# Nanobody variants against a DUF4198 domain-containing protein

The target was a DUF4198 domain-containing protein from a Solirubrobacterales bacterium.

Target sequence: MPATFVIRAGERLSPSSVSSPAFLAVQLTVVSADGRPHRGLLRAPKAYSLSVASGGRASVLVPGLRAGRYGLEIDGARRGTLIIGAAPGP

Starting nanobody, numbered sequentially along the chain: QVQLQESGGGLVQAGGSLRLSCAASGNIYRIYAMGWYRQAPGKEREFVAGITSDGDTDYADSVKGRFTISRDNAKNTVYLQMNSLKPEDTAVYYCAVVASLRGSPSRVSTYWGQGTQVTVSS

Structure prediction before any mutation:
Amino acid sequence: MPATFVIRAGERLSPSSVSSPAFLAVQLTVVSADGRPHRGLLRAPKAYSLSVASGGRASVLVPGLRAGRYGLEIDGARRGTLIIGAAPGP
Amino acid sequence: QVQLQESGGGLVQAGGSLRLSCAASGNIYRIYAMGWYRQAPGKEREFVAGITSDGDTDYADSVKGRFTISRDNAKNTVYLQMNSLKPEDTAVYYCAVVASLRGSPSRVSTYWGQGTQVTVSS
């Protein structure tokens, strides 16, 4: 299941949140569309890091996660959210 | 290559029970998660229940309290105990397994079963 975030000028993510199904593998992709290199970090039970070259993209495979909201940091600042499955709860 | 063998579906009257099984086999390096999705005619496939390799579980609100997911790690098998079945539970139930293979241990993929029909008559 793909989940793609594009870094635009002003370090703004587009979209700022992406939804993916629970307990399925997710291909997390971060794209540099601002001409600068970036580091991404998804804060899940394990941290998943990406190094994105200027004008490039990077991907990481995230194994299935429980339903929840997981923060995506770009260069150390929370810029996006990966929303997995049903919102909080069963 | 991962083979998923689903079983336990069938026809049952409302209020009844069924237990679904899904056994994963093949050149599996690691299983990260297992779960069940379902699809009724004319509807999108929806999450039912999931379990991680660490034993953490989640359920869709519509089945919470009626369905129980469990796994047998020695058999690479996931189970769905479905109690107090309702006609709205009628669907094809699909096993999903998140795993990596021995030939590519870092490449994680989702593997789907062929589906098993559950029909709950009123």

All structures and binding outcomes below were computed, and none was measured.

## 1. I51Y+T110L

In the binder, I51 (CDR2) grazed target F23, and T110 (CDR3) hydrogen-bonded to the backbone of target A25. Together, the swaps were predicted to impair binding severely, and the starting sequence was retained. No reliable pose emerged. Leucine lacks threonine's hydroxyl and tyrosine is much bulkier than isoleucine, so either could have been responsible.

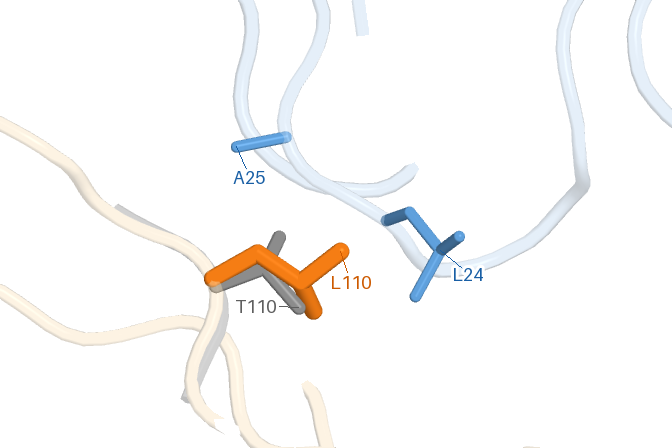
T110L laid onto the earlier pose near target L24 and A25, with the old side chain gray, the new one orange and target residues blue. In every panel, a dashed line is a polar contact in that particular model; a bond that most other predictions lack is treated as absent in the text.

## 2. T57Y

The backbone of binder T57 (CDR2) formed a hydrogen bond with target R66. Predicted affinity increased with tyrosine, and this variant became the parent sequence. Y57 only brushed target F23 and R66. Binder D56 gained a salt bridge to R66, while binder D58 lost its hydrogen bond to the target A67 backbone, so any benefit may have been indirect.

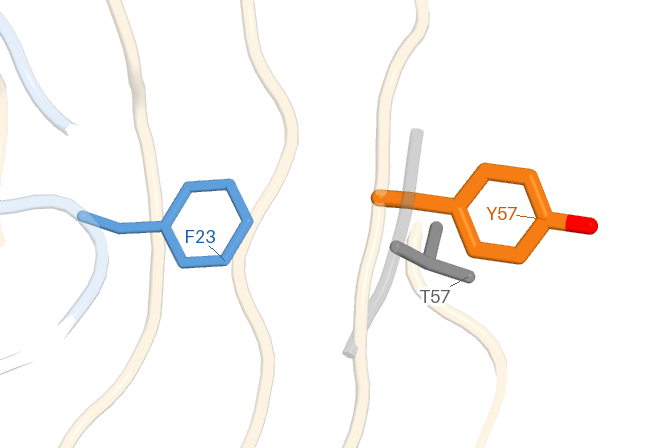
T57Y with target F23.

## 3. G50S+Y57E

Both CDR2 residues lay at the edge of target F23, and Y57 also skimmed target R66. The variant scored below the parent sequence and was dropped. S50 packed against F23, but E57 formed no salt bridge with R66. Contact with F23 shifted from binder T52 and D58 to binder Y37 and A96, suggesting a less favorable seating of the ring.

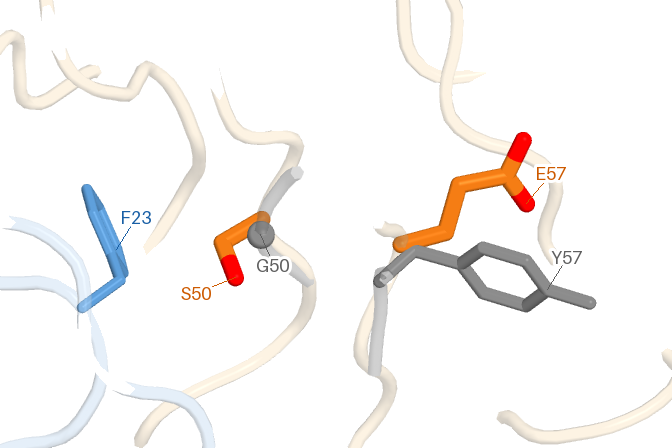
Y57E and G50S with target F23.

## 4. S106G

Binder S106 (CDR3) made marginal contact with target L61. Predicted affinity was essentially unchanged, and the swap was not kept. Glycine remained just as peripheral, suggesting that the serine side chain contributed little. The salt bridge between binder D56 and target R66 disappeared without evident cost.

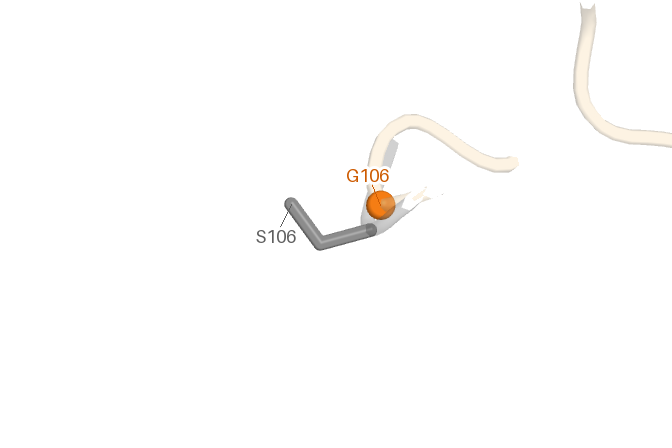
S106G, with no target residue close enough to be drawn.

## 5. D56W+Y57N

Binder D56 was salt-bridged to target R66, and its neighbor Y57 lightly touched target F23 and R66. The pair was predicted to diminish binding sharply and was discarded. The binder could not be placed with confidence. Replacing a small acid with a bulky indole beside the arginine may have contributed, as may losing the tyrosine.

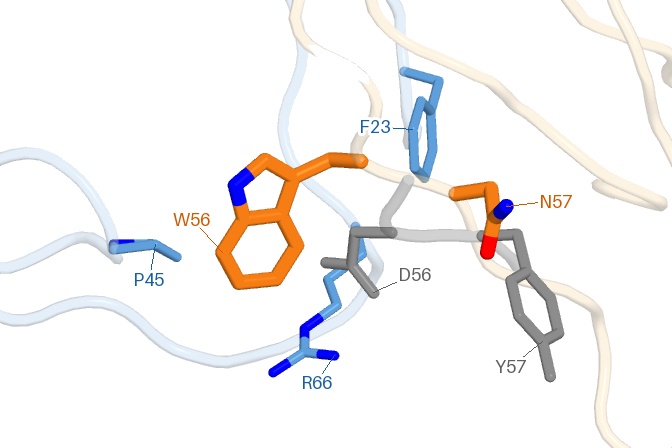
D56W and Y57N with target F23, P45 and R66.

## 6. G50P+I51N

These adjacent binder residues each had slight contact with target F23. The variant scored far below the parent sequence, which stayed in place. No dependable pose was found. Proline restricts the backbone and asparagine puts a polar group at a usually buried position, so either might have disturbed the start of CDR2.

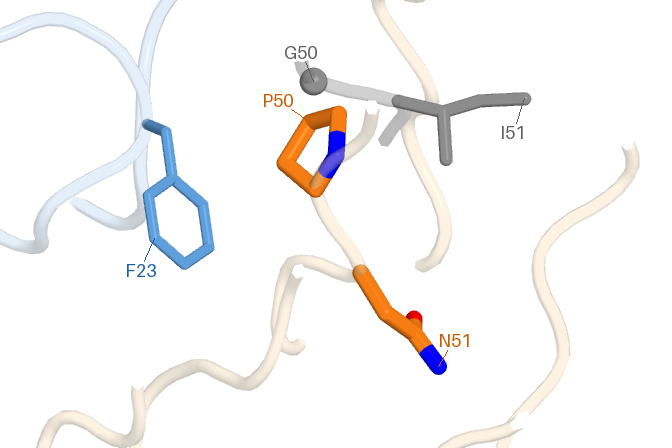
G50P and I51N with target F23.

## 7. I51L+A96T

Binder I51 grazed target F23, while A96 (CDR3) just reached target L24. The combination was predicted to improve binding, and both swaps were carried forward. L51 stayed marginal, whereas T96 packed against L24, as binder T110 now did too. Threonine's extra bulk plausibly filled space around this leucine, although neither swap was tested alone.

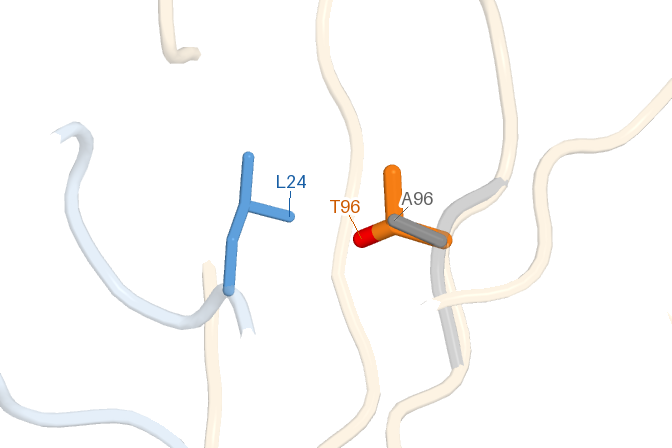
A96T with target L24.

## 8. G50K

Binder G50, which has no side chain, sat at the fringe of target F23. With lysine there, predicted affinity decreased steeply, and the swap was rejected. The resulting pose was too uncertain to interpret. A long, charged side chain probably found too little room beside the aromatic ring.

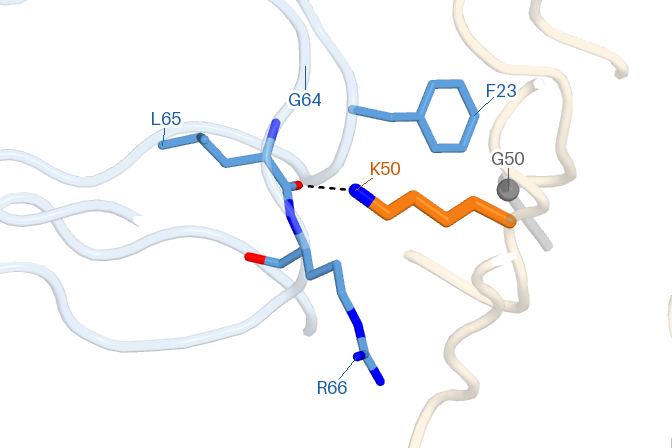
G50K with target F23, G64, L65 and R66.

## 9. V98I

Binder V98 (CDR3) packed against target L24, A25 and P63. Although conservative, the swap was predicted to impair binding greatly, so valine stayed. I98 kept those contacts and added target F23, while binder T110 lost its packing on L24. The site may be closely fitted to valine, but the contacts did not explain so large a drop.

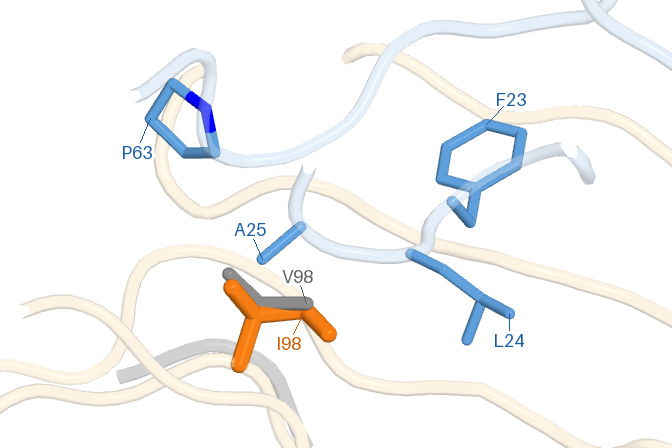
V98I with target F23, L24, A25 and P63.

## 10. Y32V+G50L

Binder Y32 (CDR1) rested against target P63, and G50 bordered target F23. This variant scored well below the parent sequence and was set aside. It yielded no credible pose. Aromatic rings pack well on proline, so losing the tyrosine may have mattered, and leucine may have crowded F23.

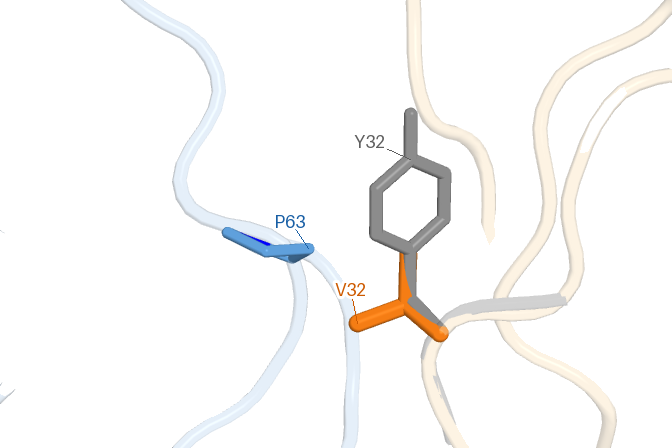
Y32V laid onto the earlier pose near target P63.

## 11. A33W

Binder A33 (CDR1) lightly touched target F23 and P63. Tryptophan was predicted to diminish binding drastically and was not adopted. The binder moved to a different pose, with W33 against target V6, R8 and S14 and hydrogen-bonded to S14. The indole was probably too large for the original site.

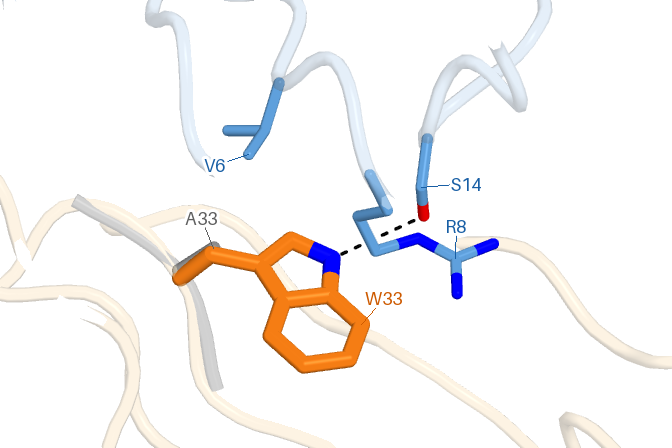
A33W with target V6, R8 and S14, the old binder laid onto the new pose.

## 12. A33P+G50W

Both small binder residues flanked target F23, with A33 also grazing target P63. Predicted affinity decreased markedly, and the parent sequence was retained. No pose could be trusted. Tryptophan may have overfilled the space around F23, or proline may have distorted CDR1.

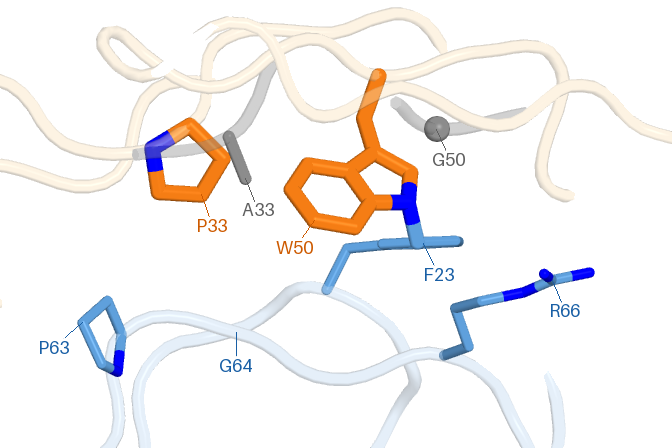
A33P and G50W with target F23, P63, G64 and R66.

## 13. G50F

In the parent sequence, binder G50 had only glancing contact with target F23. The phenylalanine variant scored far below it and was discarded. F50 packed on target F23 and L24, binder E44 and R45 reached target A87 and P88, and the binder Y57 backbone hydrogen-bonded to target R66. However, binder D56 lost its packing on R66, and binder V98 its packing on target P63. The ring appeared to make its contacts by displacing the binder from a better fit.

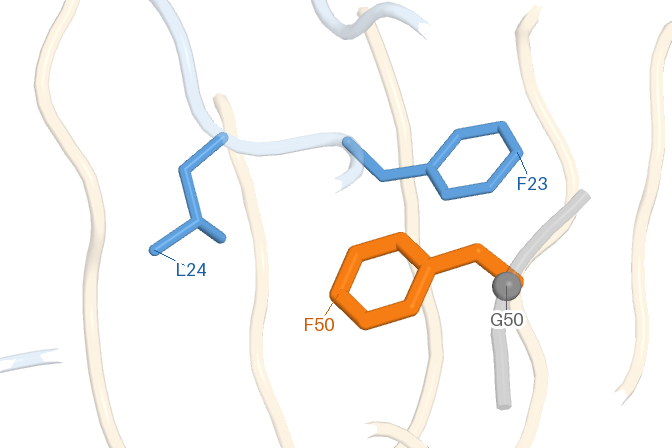
G50F with target F23 and L24.

## 14. Y29F+V108L

Binder Y29 (CDR1) had no consistent target contact, while V108 (CDR3) packed on target L61 and P63. The swaps were predicted to boost binding, and both entered the parent sequence. F29 still made no stable contact, but L108 added target A25 to the existing packing. Leucine's longer reach over this nonpolar patch was the likelier cause, though an indirect effect of F29 could not be excluded.

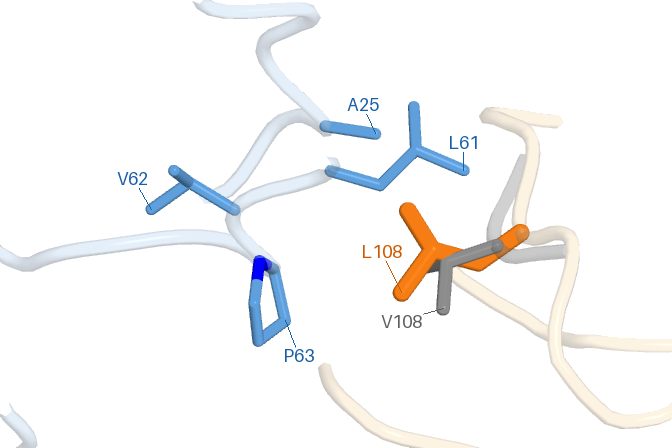
V108L with target A25, L61, V62 and P63.

## 15. Y32M+G50S

Binder Y32 lay against target P63, and G50 skirted target F23. The variant was predicted to impair binding strongly and was dropped. Its placement on the target was uncertain. G50S had been compatible with a defined pose in variant 3, so losing the aromatic ring may have added to the damage, although the backgrounds differed.

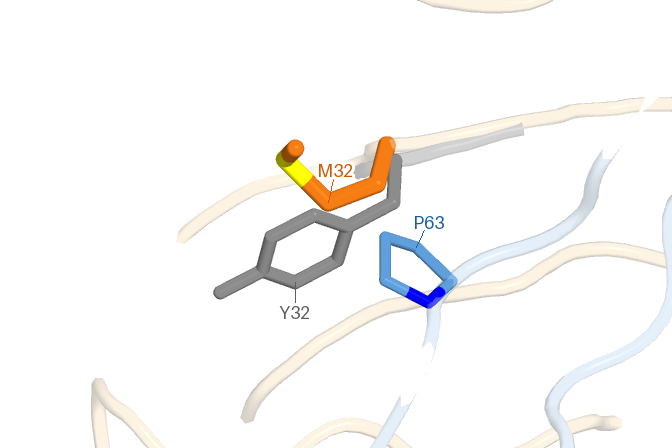
Y32M laid onto the earlier pose near target P63.

## 16. G50S+D56Y

Binder G50 grazed target F23, while D56 both packed on and salt-bridged to target R66. Predicted affinity decreased substantially, leaving the parent sequence unchanged. No convincing pose was obtained. Tyrosine removed the negative charge facing R66, but its effect could not be separated from that of the serine.

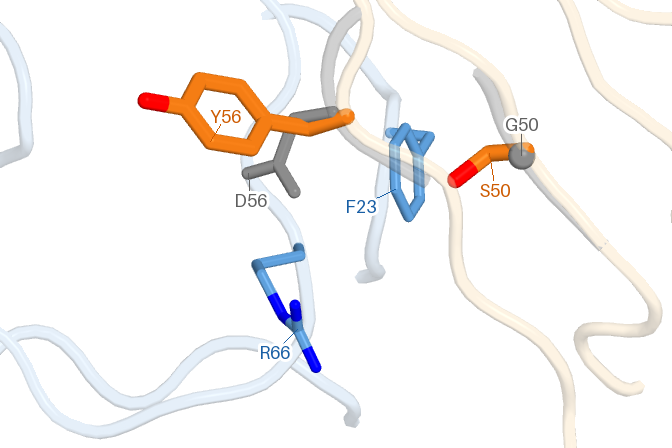
D56Y and G50S laid onto the earlier pose near target F23 and R66.

## 17. Y57M+V98S

Binder Y57 brushed target F23 and R66, and V98 packed against target L24, A25 and P63. The variant scored far below the parent sequence and was not kept. M57 made the same light contacts as tyrosine. S98 packed on A25 and hydrogen-bonded to its backbone but lost L24 and P63, suggesting that the polar bond did not repay the lost hydrophobic packing.

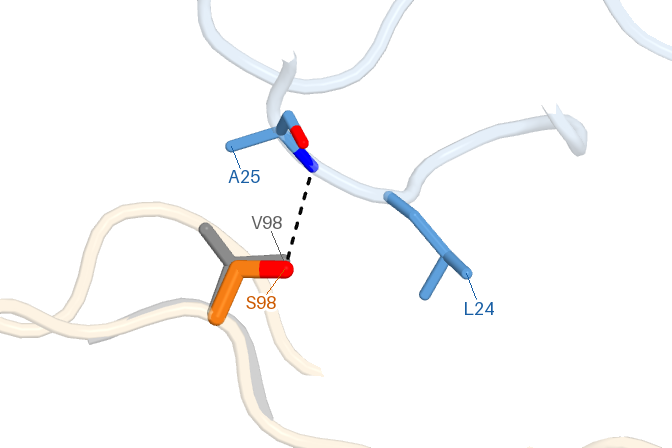
V98S with target L24 and A25, the old binder laid onto the new pose.

## The final design and what the target favors

The best design was variant 14, carrying Y29F+I51L+T57Y+A96T+V108L. Its predicted affinity was far above that of the starting nanobody, and its interface was modelled with confidence.

Final sequence: QVQLQESGGGLVQAGGSLRLSCAASGNIFRIYAMGWYRQAPGKEREFVAGLTSDGDYDYADSVKGRFTISRDNAKNTVYLQMNSLKPEDTAVYYCTVVASLRGSPSRLSTYWGQGTQVTVSS

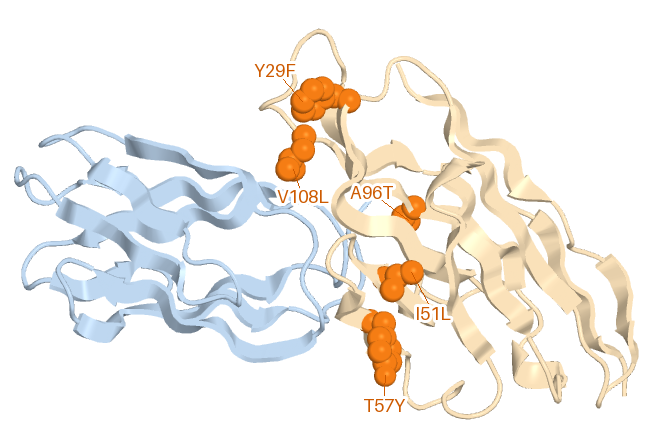
The final complex, with the target pale blue, the binder pale orange and side chains that differ from the start as orange spheres.

The predictions favored closely fitted, mostly nonpolar packing on target A22 to A25, L61 and P63. Binder T96, V98, T110 and the framework residues Y37 and W112 surrounded target L24, while binder Y32, V98 and L108 covered target P63. The preferred binder side chains were valine at 98, over both a larger and a more polar one, and, on the evidence of paired swaps, an aromatic at 32, threonine at 96 and leucine at 108. Binder Y37 and T110 supplied hydrogen bonds to the target backbone at A22 and A25, and binder Y37, R45 and W112 packed on target P88.

Target F23 was held by binder F47, T52 and D58 and appeared to need open space nearby, favoring glycine at binder position 50 and alanine at 33. Near target R66, the predictions favored tyrosine at binder position 57 and an acid at 56, although that salt bridge was dispensable in variant 4. They argued against adding bulk at binder positions 33, 50 or 98, even where it created new contacts.